Student: The target is a Legionella protein containing a proteinase inhibitor I42 chagasin domain: MKTLISCLLFFIMAPVEAANTMTISADPTQPTFQVTLPANPTTGFQWSIKDYDKKRFEITNSQFVAPQKKLIGAGGSMVYTFKLQPGKTYPEKTNMLFKYARSWEPKSATYTRVIVHFKTATNSKN

The starting nanobody, numbered sequentially, is: EVQLQASGGGFVQPGGSLRLSCAASGSISSFAYVGWFRQAPGKEREFVSAIDTGRVVSSYYADSVKGRFTISRDNSKNTVYLQMNSLRAEDTATYYCAPIRDGPTSADYKYWGQGTQVTVSS

The predicted pose of the binder on its target:
Amino acid sequence: MKTLISCLLFFIMAPVEAANTMTISADPTQPTFQVTLPANPTTGFQWSIKDYDKKRFEITNSQFVAPQKKLIGAGGSMVYTFKLQPGKTYPEKTNMLFKYARSWEPKSATYTRVIVHFKTATNSKN
Amino acid sequence: EVQLQASGGGFVQPGGSLRLSCAASGSISSFAYVGWFRQAPGKEREFVSAIDTGRVVSSYYADSVKGRFTISRDNSKNTVYLQMNSLRAEDTATYYCAPIRDGPTSADYKYWGQGTQVTVSS
Repeated sequence: MKTLISCLLFFIMAPVEAANTMTISADPTQPTFQVTLPANPTTGFQWSIKDYDKKRFEITNSQFVAPQKKLIGAGGSMVYTFKLQPGKTYPEKTNMLFKYARSWEPKSATYTRVIVHFKTATNSKN
Repeated sequence: EVQLQASGGGFVQPGGSLRLSCAASGSISSFAYVGWFRQAPGKEREFVSAIDTGRVVSSYYADSVKGRFTISRDNSKNTVYLQMNSLRAEDTATYYCAPIRDGPTSADYKYWGQGTQVTVSS
């Protein structure tokens, strides 16, 4: 008779370290919104998105926007454009996780948690 | 050359509030992001918060200040603000503002000014 060895070692992946949390307000009356992150590609570091609600949103564009050219060595912005999937509605908020790393130096990776609040344009009555 | 100057520090009791200002001598939108940093005596410089200067207002915070500090800006005044609430003794430091340069929490020290002292003491 076979003896089952009950040692099922399940390695739980360590939680991702977030160095900071970014808060963005987006207009839920628009079909798209943007997430803008500080970036300096001359350092070899690159943004990548690690987690977002793919059932509700689609990334339609990602583009680096350089700073004004007069500023030597200044950082710029990485801009991600998200679009609401057909037939979906905006939630009150959504969470995303972005990684900033060099591909050859994975220990240098840092993570930014992004919270997008979909704020209505409703004015205060009081 | 655009200069950044921090002001608004002072003495406050624990649990109190202060508002810091970072005024630019020119257009604040010359920088993509402006951040707040702090340094206590004998300690390393530490990232506090940053905000973009563009159309999309996005801001981020070190975990140690999240929920207590709020960064904001007024581009028409070329000024970034840091509202500090629920202050603790551990927040005592000289506060500096500078553009973000190499990474999301890294200052451009070319623009490092004199700073403004914040002292939280009972």

Tutor: All structures and binding effects here are computed estimates that only experiments could confirm.

Student: The binder's CDR1 residue Ala32 rests against target Gly76. What would you expect Ala32 to His to do to binding?

Tutor: Probably weaken it greatly. No reliable pose emerges, perhaps because the larger ring doesn't fit with these neighbours.

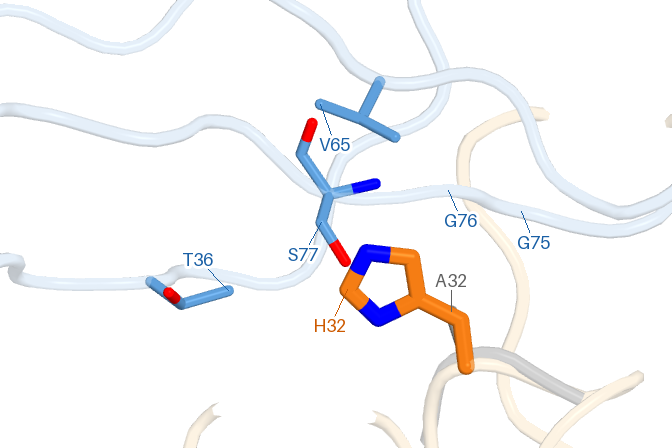
Ala32 to His overlaid on the earlier pose near target Gly76 and Ser77, with old side chain gray, new orange and target blue. Dashes in these pictures mark polar contacts in a single prediction; some don't hold up in repeat predictions, and the text doesn't count them.

Student: In CDR2, Ser59 forms a backbone hydrogen bond with target Thr23. Is the Ser59 to Leu mutant a stronger binder?

Tutor: No, it is predicted to be much weaker, with no dependable pose. Leucine keeps the same backbone groups, so that contact doesn't explain it.

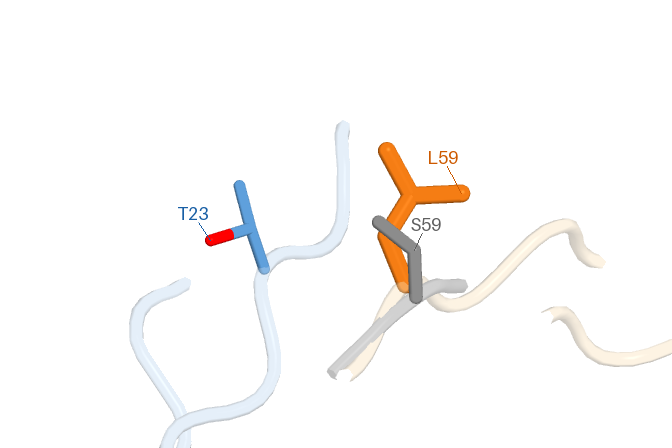
Ser59 to Leu overlaid on the earlier pose beside target Thr23.

Student: Should I expect a boost from combining both with Ser30 to Leu and Tyr33 to Phe? Ser30 grazes target Gln68 and Leu71, while Tyr33 packs against target Leu37 and Pro38 and hydrogen-bonds to the backbone of Thr36 and Leu37.

Tutor: Yes, a large boost is predicted, making this the running best. His32 meets target Val65, Pro67, Gly76 and Ser77, hydrogen-bonding to Ser77 and the Ala66 backbone. Phe33 covers target Thr36 through Pro38, Leu30 lies against Gln68 and Lys70, and Leu59 keeps the backbone bond. Two of these mutations fared badly alone, so context seems to matter, and none can take sole credit.

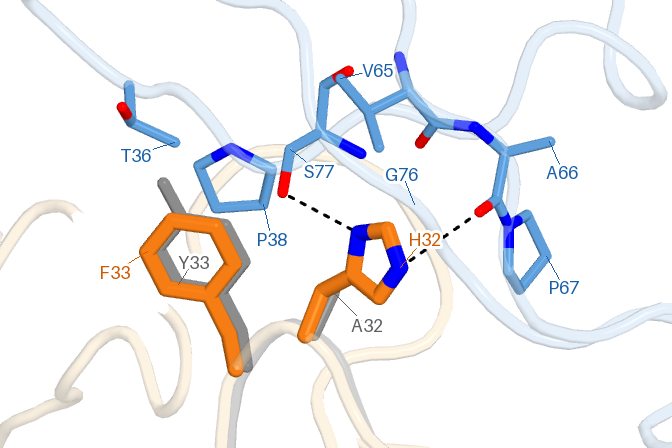
Tyr33 to Phe and Ala32 to His near target Thr36, Pro38, Val65 and Ser77.

Student: CDR3's Asp102 now touches target Asn40 and hydrogen-bonds to Thr43 and Tyr100. How would Asp102 to Ile affect binding?

Tutor: It would probably weaken it sharply, and no convincing pose remains. Isoleucine's side chain cannot accept hydrogen bonds from those two hydroxyls, which may be why.

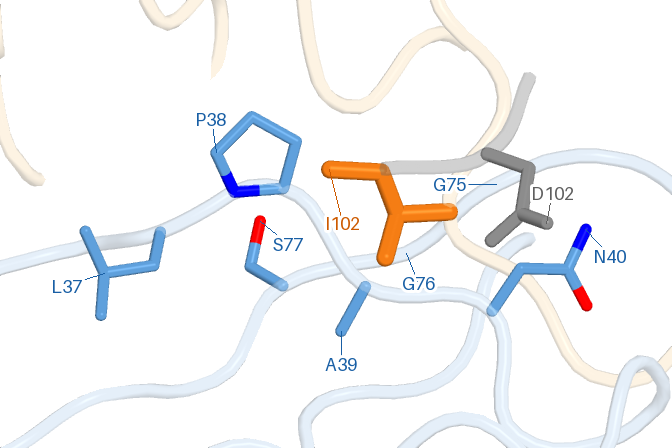
Asp102 to Ile overlaid on the earlier pose near target Ala39 and Asn40.

Student: Is Asp102 to Leu, at that same site, a stronger binder?

Tutor: No, it is modelled as far weaker, again without a trustworthy pose. Leucine roughly shares aspartate's shape, suggesting that polarity is what's missing.

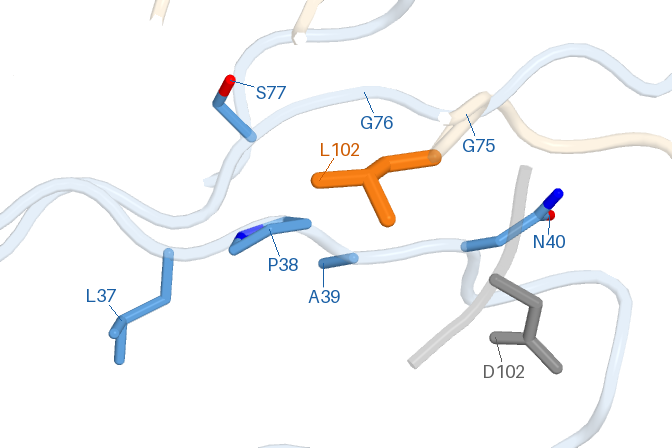
Asp102 to Leu overlaid on the earlier pose near target Ala39 and Asn40.

Student: The binder's Gly103 only brushes target Pro38 and Tyr100. Should I expect Gly103 to Phe to boost binding?

Tutor: No, expect a steep decline. The ring reaches target Met22, Pro38 and Trp47, but Leu59 loses its backbone bond to target Thr23 and His32 leaves Pro67. The bulk seems to displace the binder.

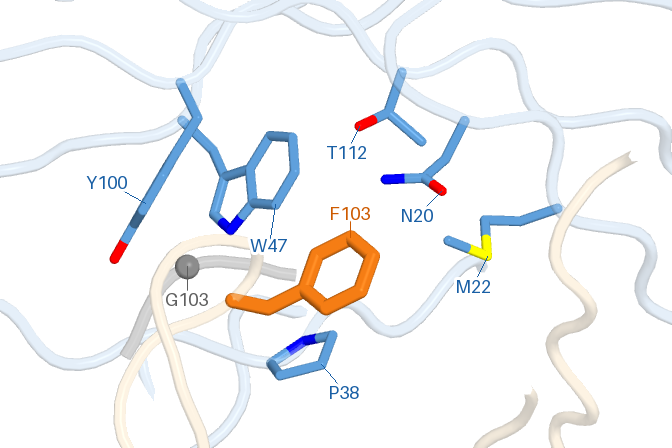
Gly103 to Phe among target Met22, Pro38 and Trp47.

Student: What would Leu30 to Pro, Phe33 to Trp, Arg101 to Leu and Gly103 to Tyr do together? Arg101's backbone hydrogen-bonds to target Asn40, and the others sit as described.

Tutor: Probably weaken binding severely, with no credible pose. Another ring at 103 is a suspect, but the four effects can't be separated.

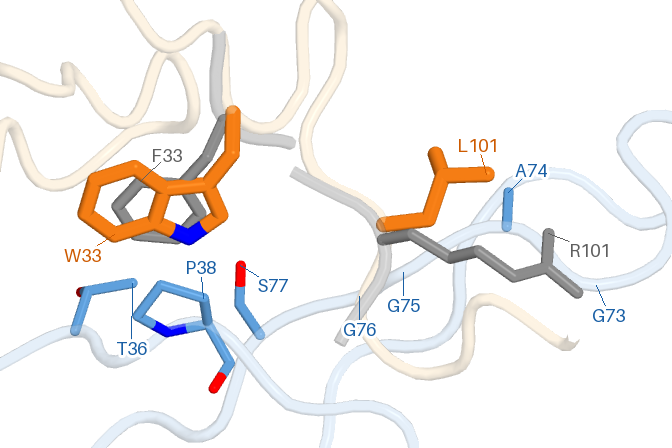
Phe33 to Trp and Arg101 to Leu overlaid on the earlier pose near target Pro38 and Gly73.

Student: Is a mutant with Phe33 to Leu, Arg101 to Tyr, Asp102 to Lys and Gly103 to Lys stronger? These residues face target Thr36 to Pro38, Asn40, Thr43 and Tyr100.

Tutor: No, it is predicted to be far weaker, and it docks differently. Leu33 meets target Trp104, Tyr101 hydrogen-bonds to target Thr42 and Arg102, and the lysines hardly engage. The new contacts apparently don't replace the old.

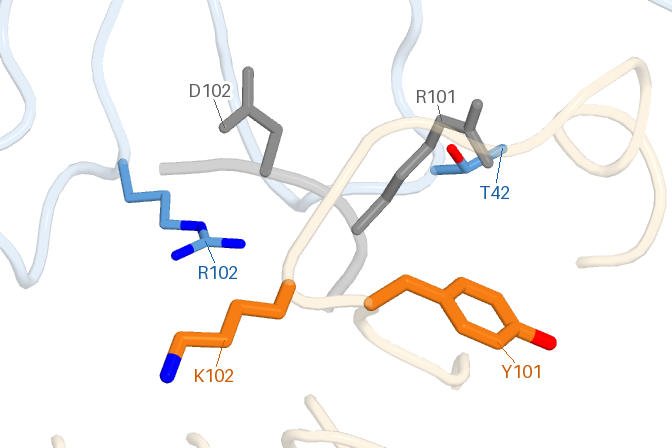
Arg101 to Tyr and Asp102 to Lys near target Thr42 and Arg102, with the old binder laid onto the new pose.

Student: Ser106 in CDR3 has no lasting target contact. Should I expect Ser106 to Thr to help?

Tutor: Yes, a boost is likely, and this becomes the running best. Thr106 makes no steady contact either, so the interface doesn't explain it. Its branched side chain might steady the loop.

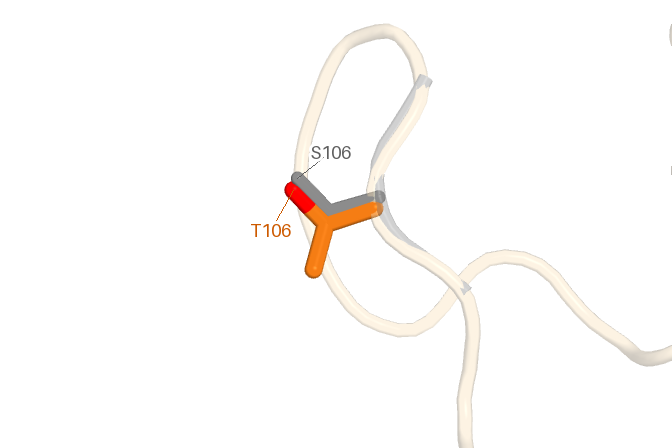
Ser106 to Thr, with no target residue close enough to draw.

Student: The binder's Phe33 covers target Thr36, Leu37 and Pro38. What would Phe33 to Thr do?

Tutor: Probably weaken binding a great deal. The pose becomes uncertain, plausibly because threonine is too small to cover that stretch.

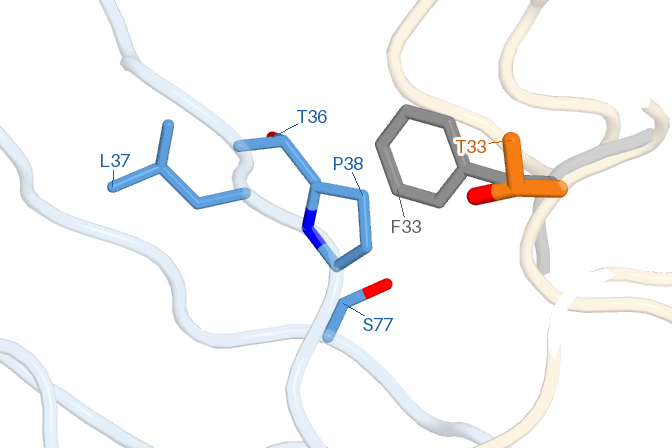
Phe33 to Thr overlaid on the earlier pose beside target Thr36, Leu37 and Pro38.

Student: The binder's His32 touches target Val65, Pro67 and Gly76 and hydrogen-bonds to Ser77. Is His32 to Ser a stronger binder?

Tutor: No, much weaker by prediction. Serine keeps only the Gly76 contact and is presumably too short for the rest. So histidine matters in this setting, although it hurt the starting design.

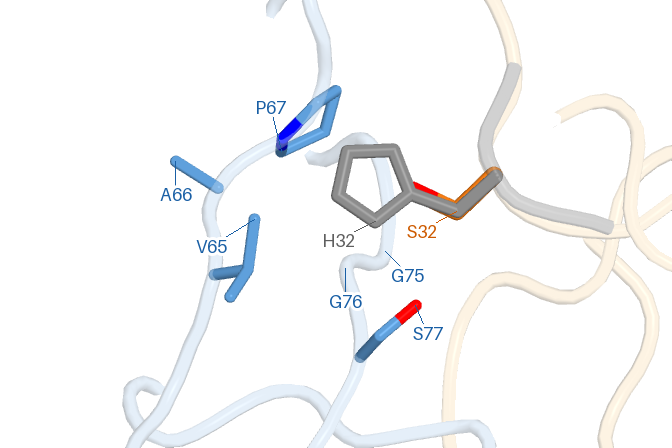
His32 to Ser near target Val65, Pro67, Gly76 and Ser77.

Student: Should I expect a boost from His32 to Tyr, Phe33 to Ser, Ile100 to Leu and Lys110 to Tyr? Besides the CDR1 contacts just described, Ile100 rests on target Pro38, while Lys110 has no steady partner.

Tutor: No, expect a large decline, with no reliable pose. Changing both CDR1 rings could account for it, though no mutation is isolated.

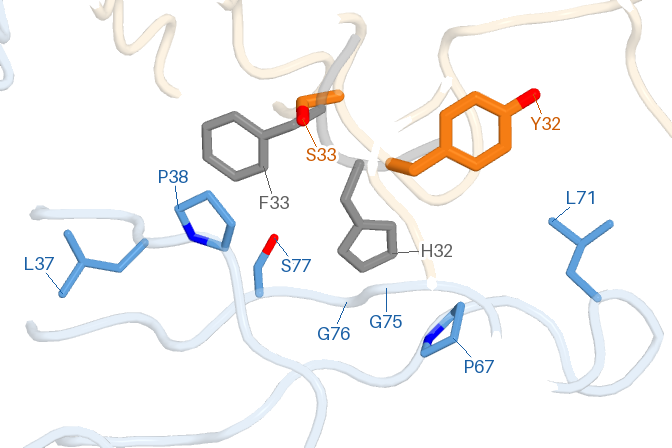
His32 to Tyr and Phe33 to Ser overlaid on the earlier pose near target Pro38, Pro67 and Ser77.

Student: The binder's Leu30 now only skims target Gln68, Lys70 and Leu71. What would Leu30 to Val do to binding?

Tutor: Probably nothing much, so Leu30 stays. Valine packs against Gln68 and Leu71, and CDR2 gains contacts with target Thr36, without a clear predicted benefit. This edge seems to accept either aliphatic residue.

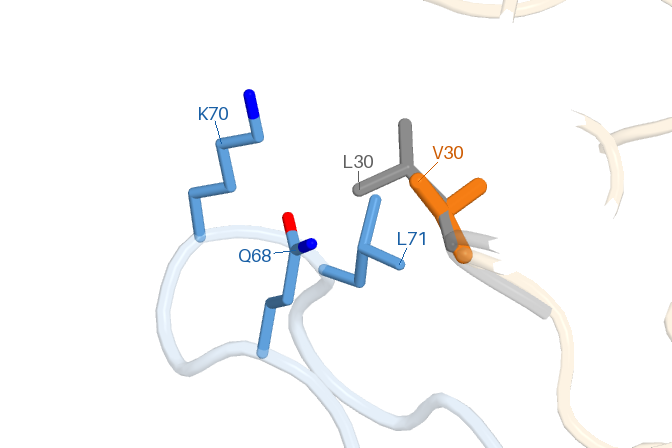
Leu30 to Val beside target Gln68, Lys70 and Leu71.

Student: Is Asp102 to Thr stronger, at the position bonded to target Thr43 and Tyr100?

Tutor: No, it is computed to be far weaker, with no dependable pose. Threonine is polar, yet fares badly like isoleucine and leucine, so the site seems to need the carboxylate's reach or charge.

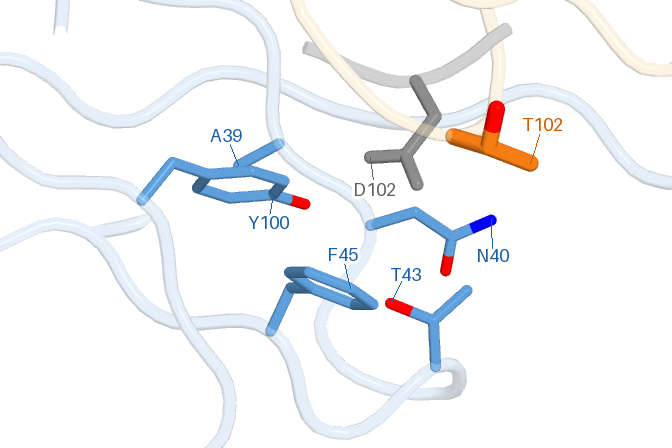
Asp102 to Thr near target Asn40, Thr43 and Tyr100.

Student: Asp52 in CDR2 has no persistent target contact. Should I expect Asp52 to Asn to boost binding?

Tutor: Yes, a gain is predicted, giving a new running best. Asn52 just grazes target Thr36, while Asp102 gains a bond to the target's Asn40 backbone and Tyr60 leaves target Thr112. Removing a charge near the interface may help, perhaps indirectly.

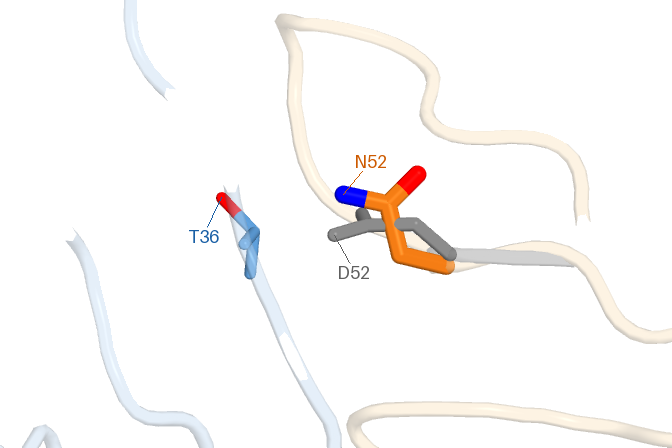
Asp52 to Asn near target Thr36.

Student: What about Leu30 to Lys, Asn52 to Thr, Ile100 to Phe and Thr105 to Val together? Leu30 and Ile100 lean on target Gln68 and Pro38, while Asn52 and Thr105 brush target Thr36 and Asn20.

Tutor: They probably weaken binding greatly, leaving no convincing pose. Phe100 might crowd Pro38, but any of the four could contribute.

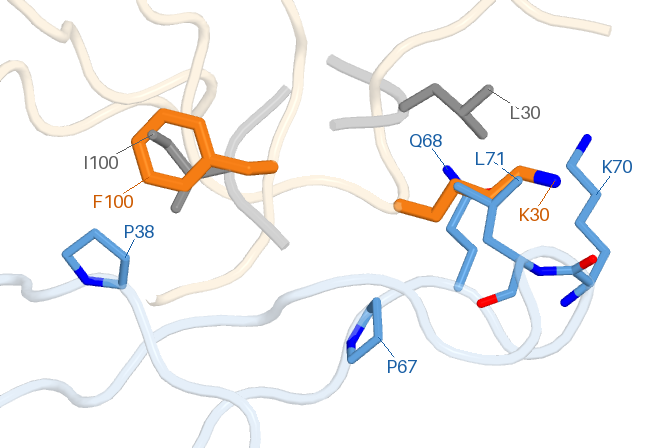
Ile100 to Phe and Leu30 to Lys overlaid on the earlier pose near target Pro38, Gln68 and Lys70.

Student: Is the binder stronger with just Ile100 to Tyr, at that Pro38 contact?

Tutor: No, the prediction is much weaker. The ring keeps Pro38 and adds target Met22, but Arg101 and Asp102 both lose hydrogen bonds to target Asn40. The bulk probably shifts CDR3.

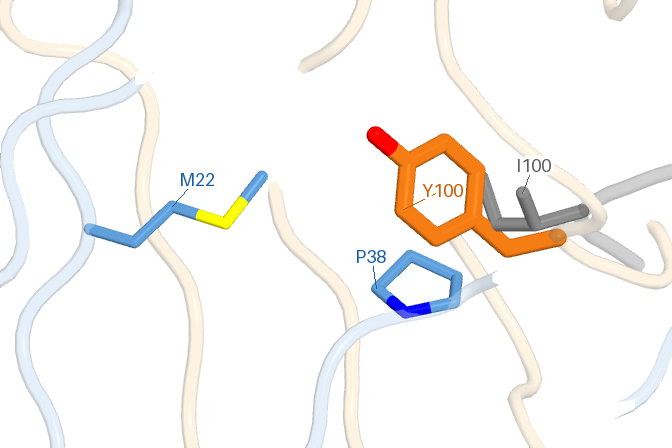
Ile100 to Tyr beside target Met22 and Pro38.

Student: Should I expect a boost from Phe33 to Leu alone, against target Thr36 through Pro38?

Tutor: No, expect a large drop, with no trustworthy pose. Together with the threonine result, this suggests the site needs a flat ring, and hydrophobicity alone isn't enough.

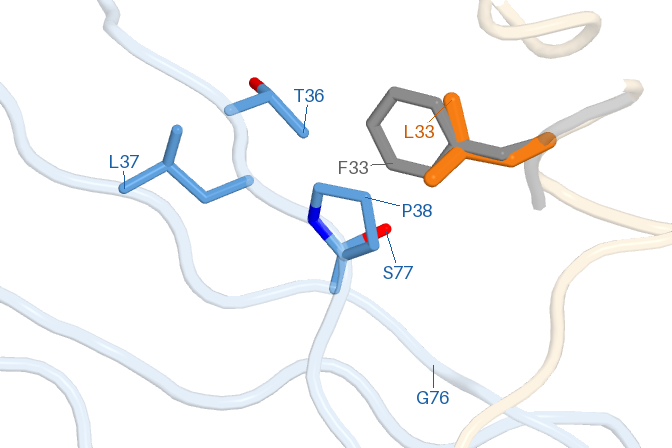
Phe33 to Leu overlaid on the earlier pose beside target Thr36, Leu37 and Pro38.

Student: Which design is best overall?

Tutor: The one carrying Ser30 to Leu, Ala32 to His, Tyr33 to Phe, Asp52 to Asn, Ser59 to Leu and Ser106 to Thr. It has a confidently modelled interface and is predicted to bind far better than the start: EVQLQASGGGFVQPGGSLRLSCAASGSISLFHFVGWFRQAPGKEREFVSAINTGRVVSLYYADSVKGRFTISRDNSKNTVYLQMNSLRAEDTATYYCAPIRDGPTTADYKYWGQGTQVTVSS

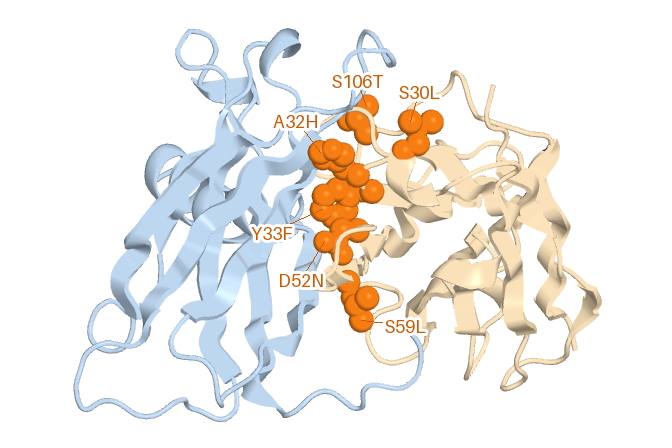
The final complex, target pale blue and binder pale orange, with side chains that differ from the start as orange spheres.

Student: What does this target want from a binder?

Tutor: The predictions favor three anchoring side chains: His32 bonded to target Ser77, Phe33 over target Thr36 through Pro38, and Asp102 bonded to target Asn40, Thr43 and Tyr100. His32 suits the site only alongside accompanying mutations. Binder residues 59 and 61 add backbone bonds to target Thr23 and Thr21, while Tyr60 packs against target Met22 and Pro38, and Pro104 against target Trp47.

Away from those anchors, the predictions favor modest changes such as Asn52 and Thr106, and tolerate leucine or valine at 30. They argue against shrinking 32 or 33, replacing the carboxylate at 102, or putting rings at 100 or 103, where added packing comes at the cost of existing hydrogen bonds.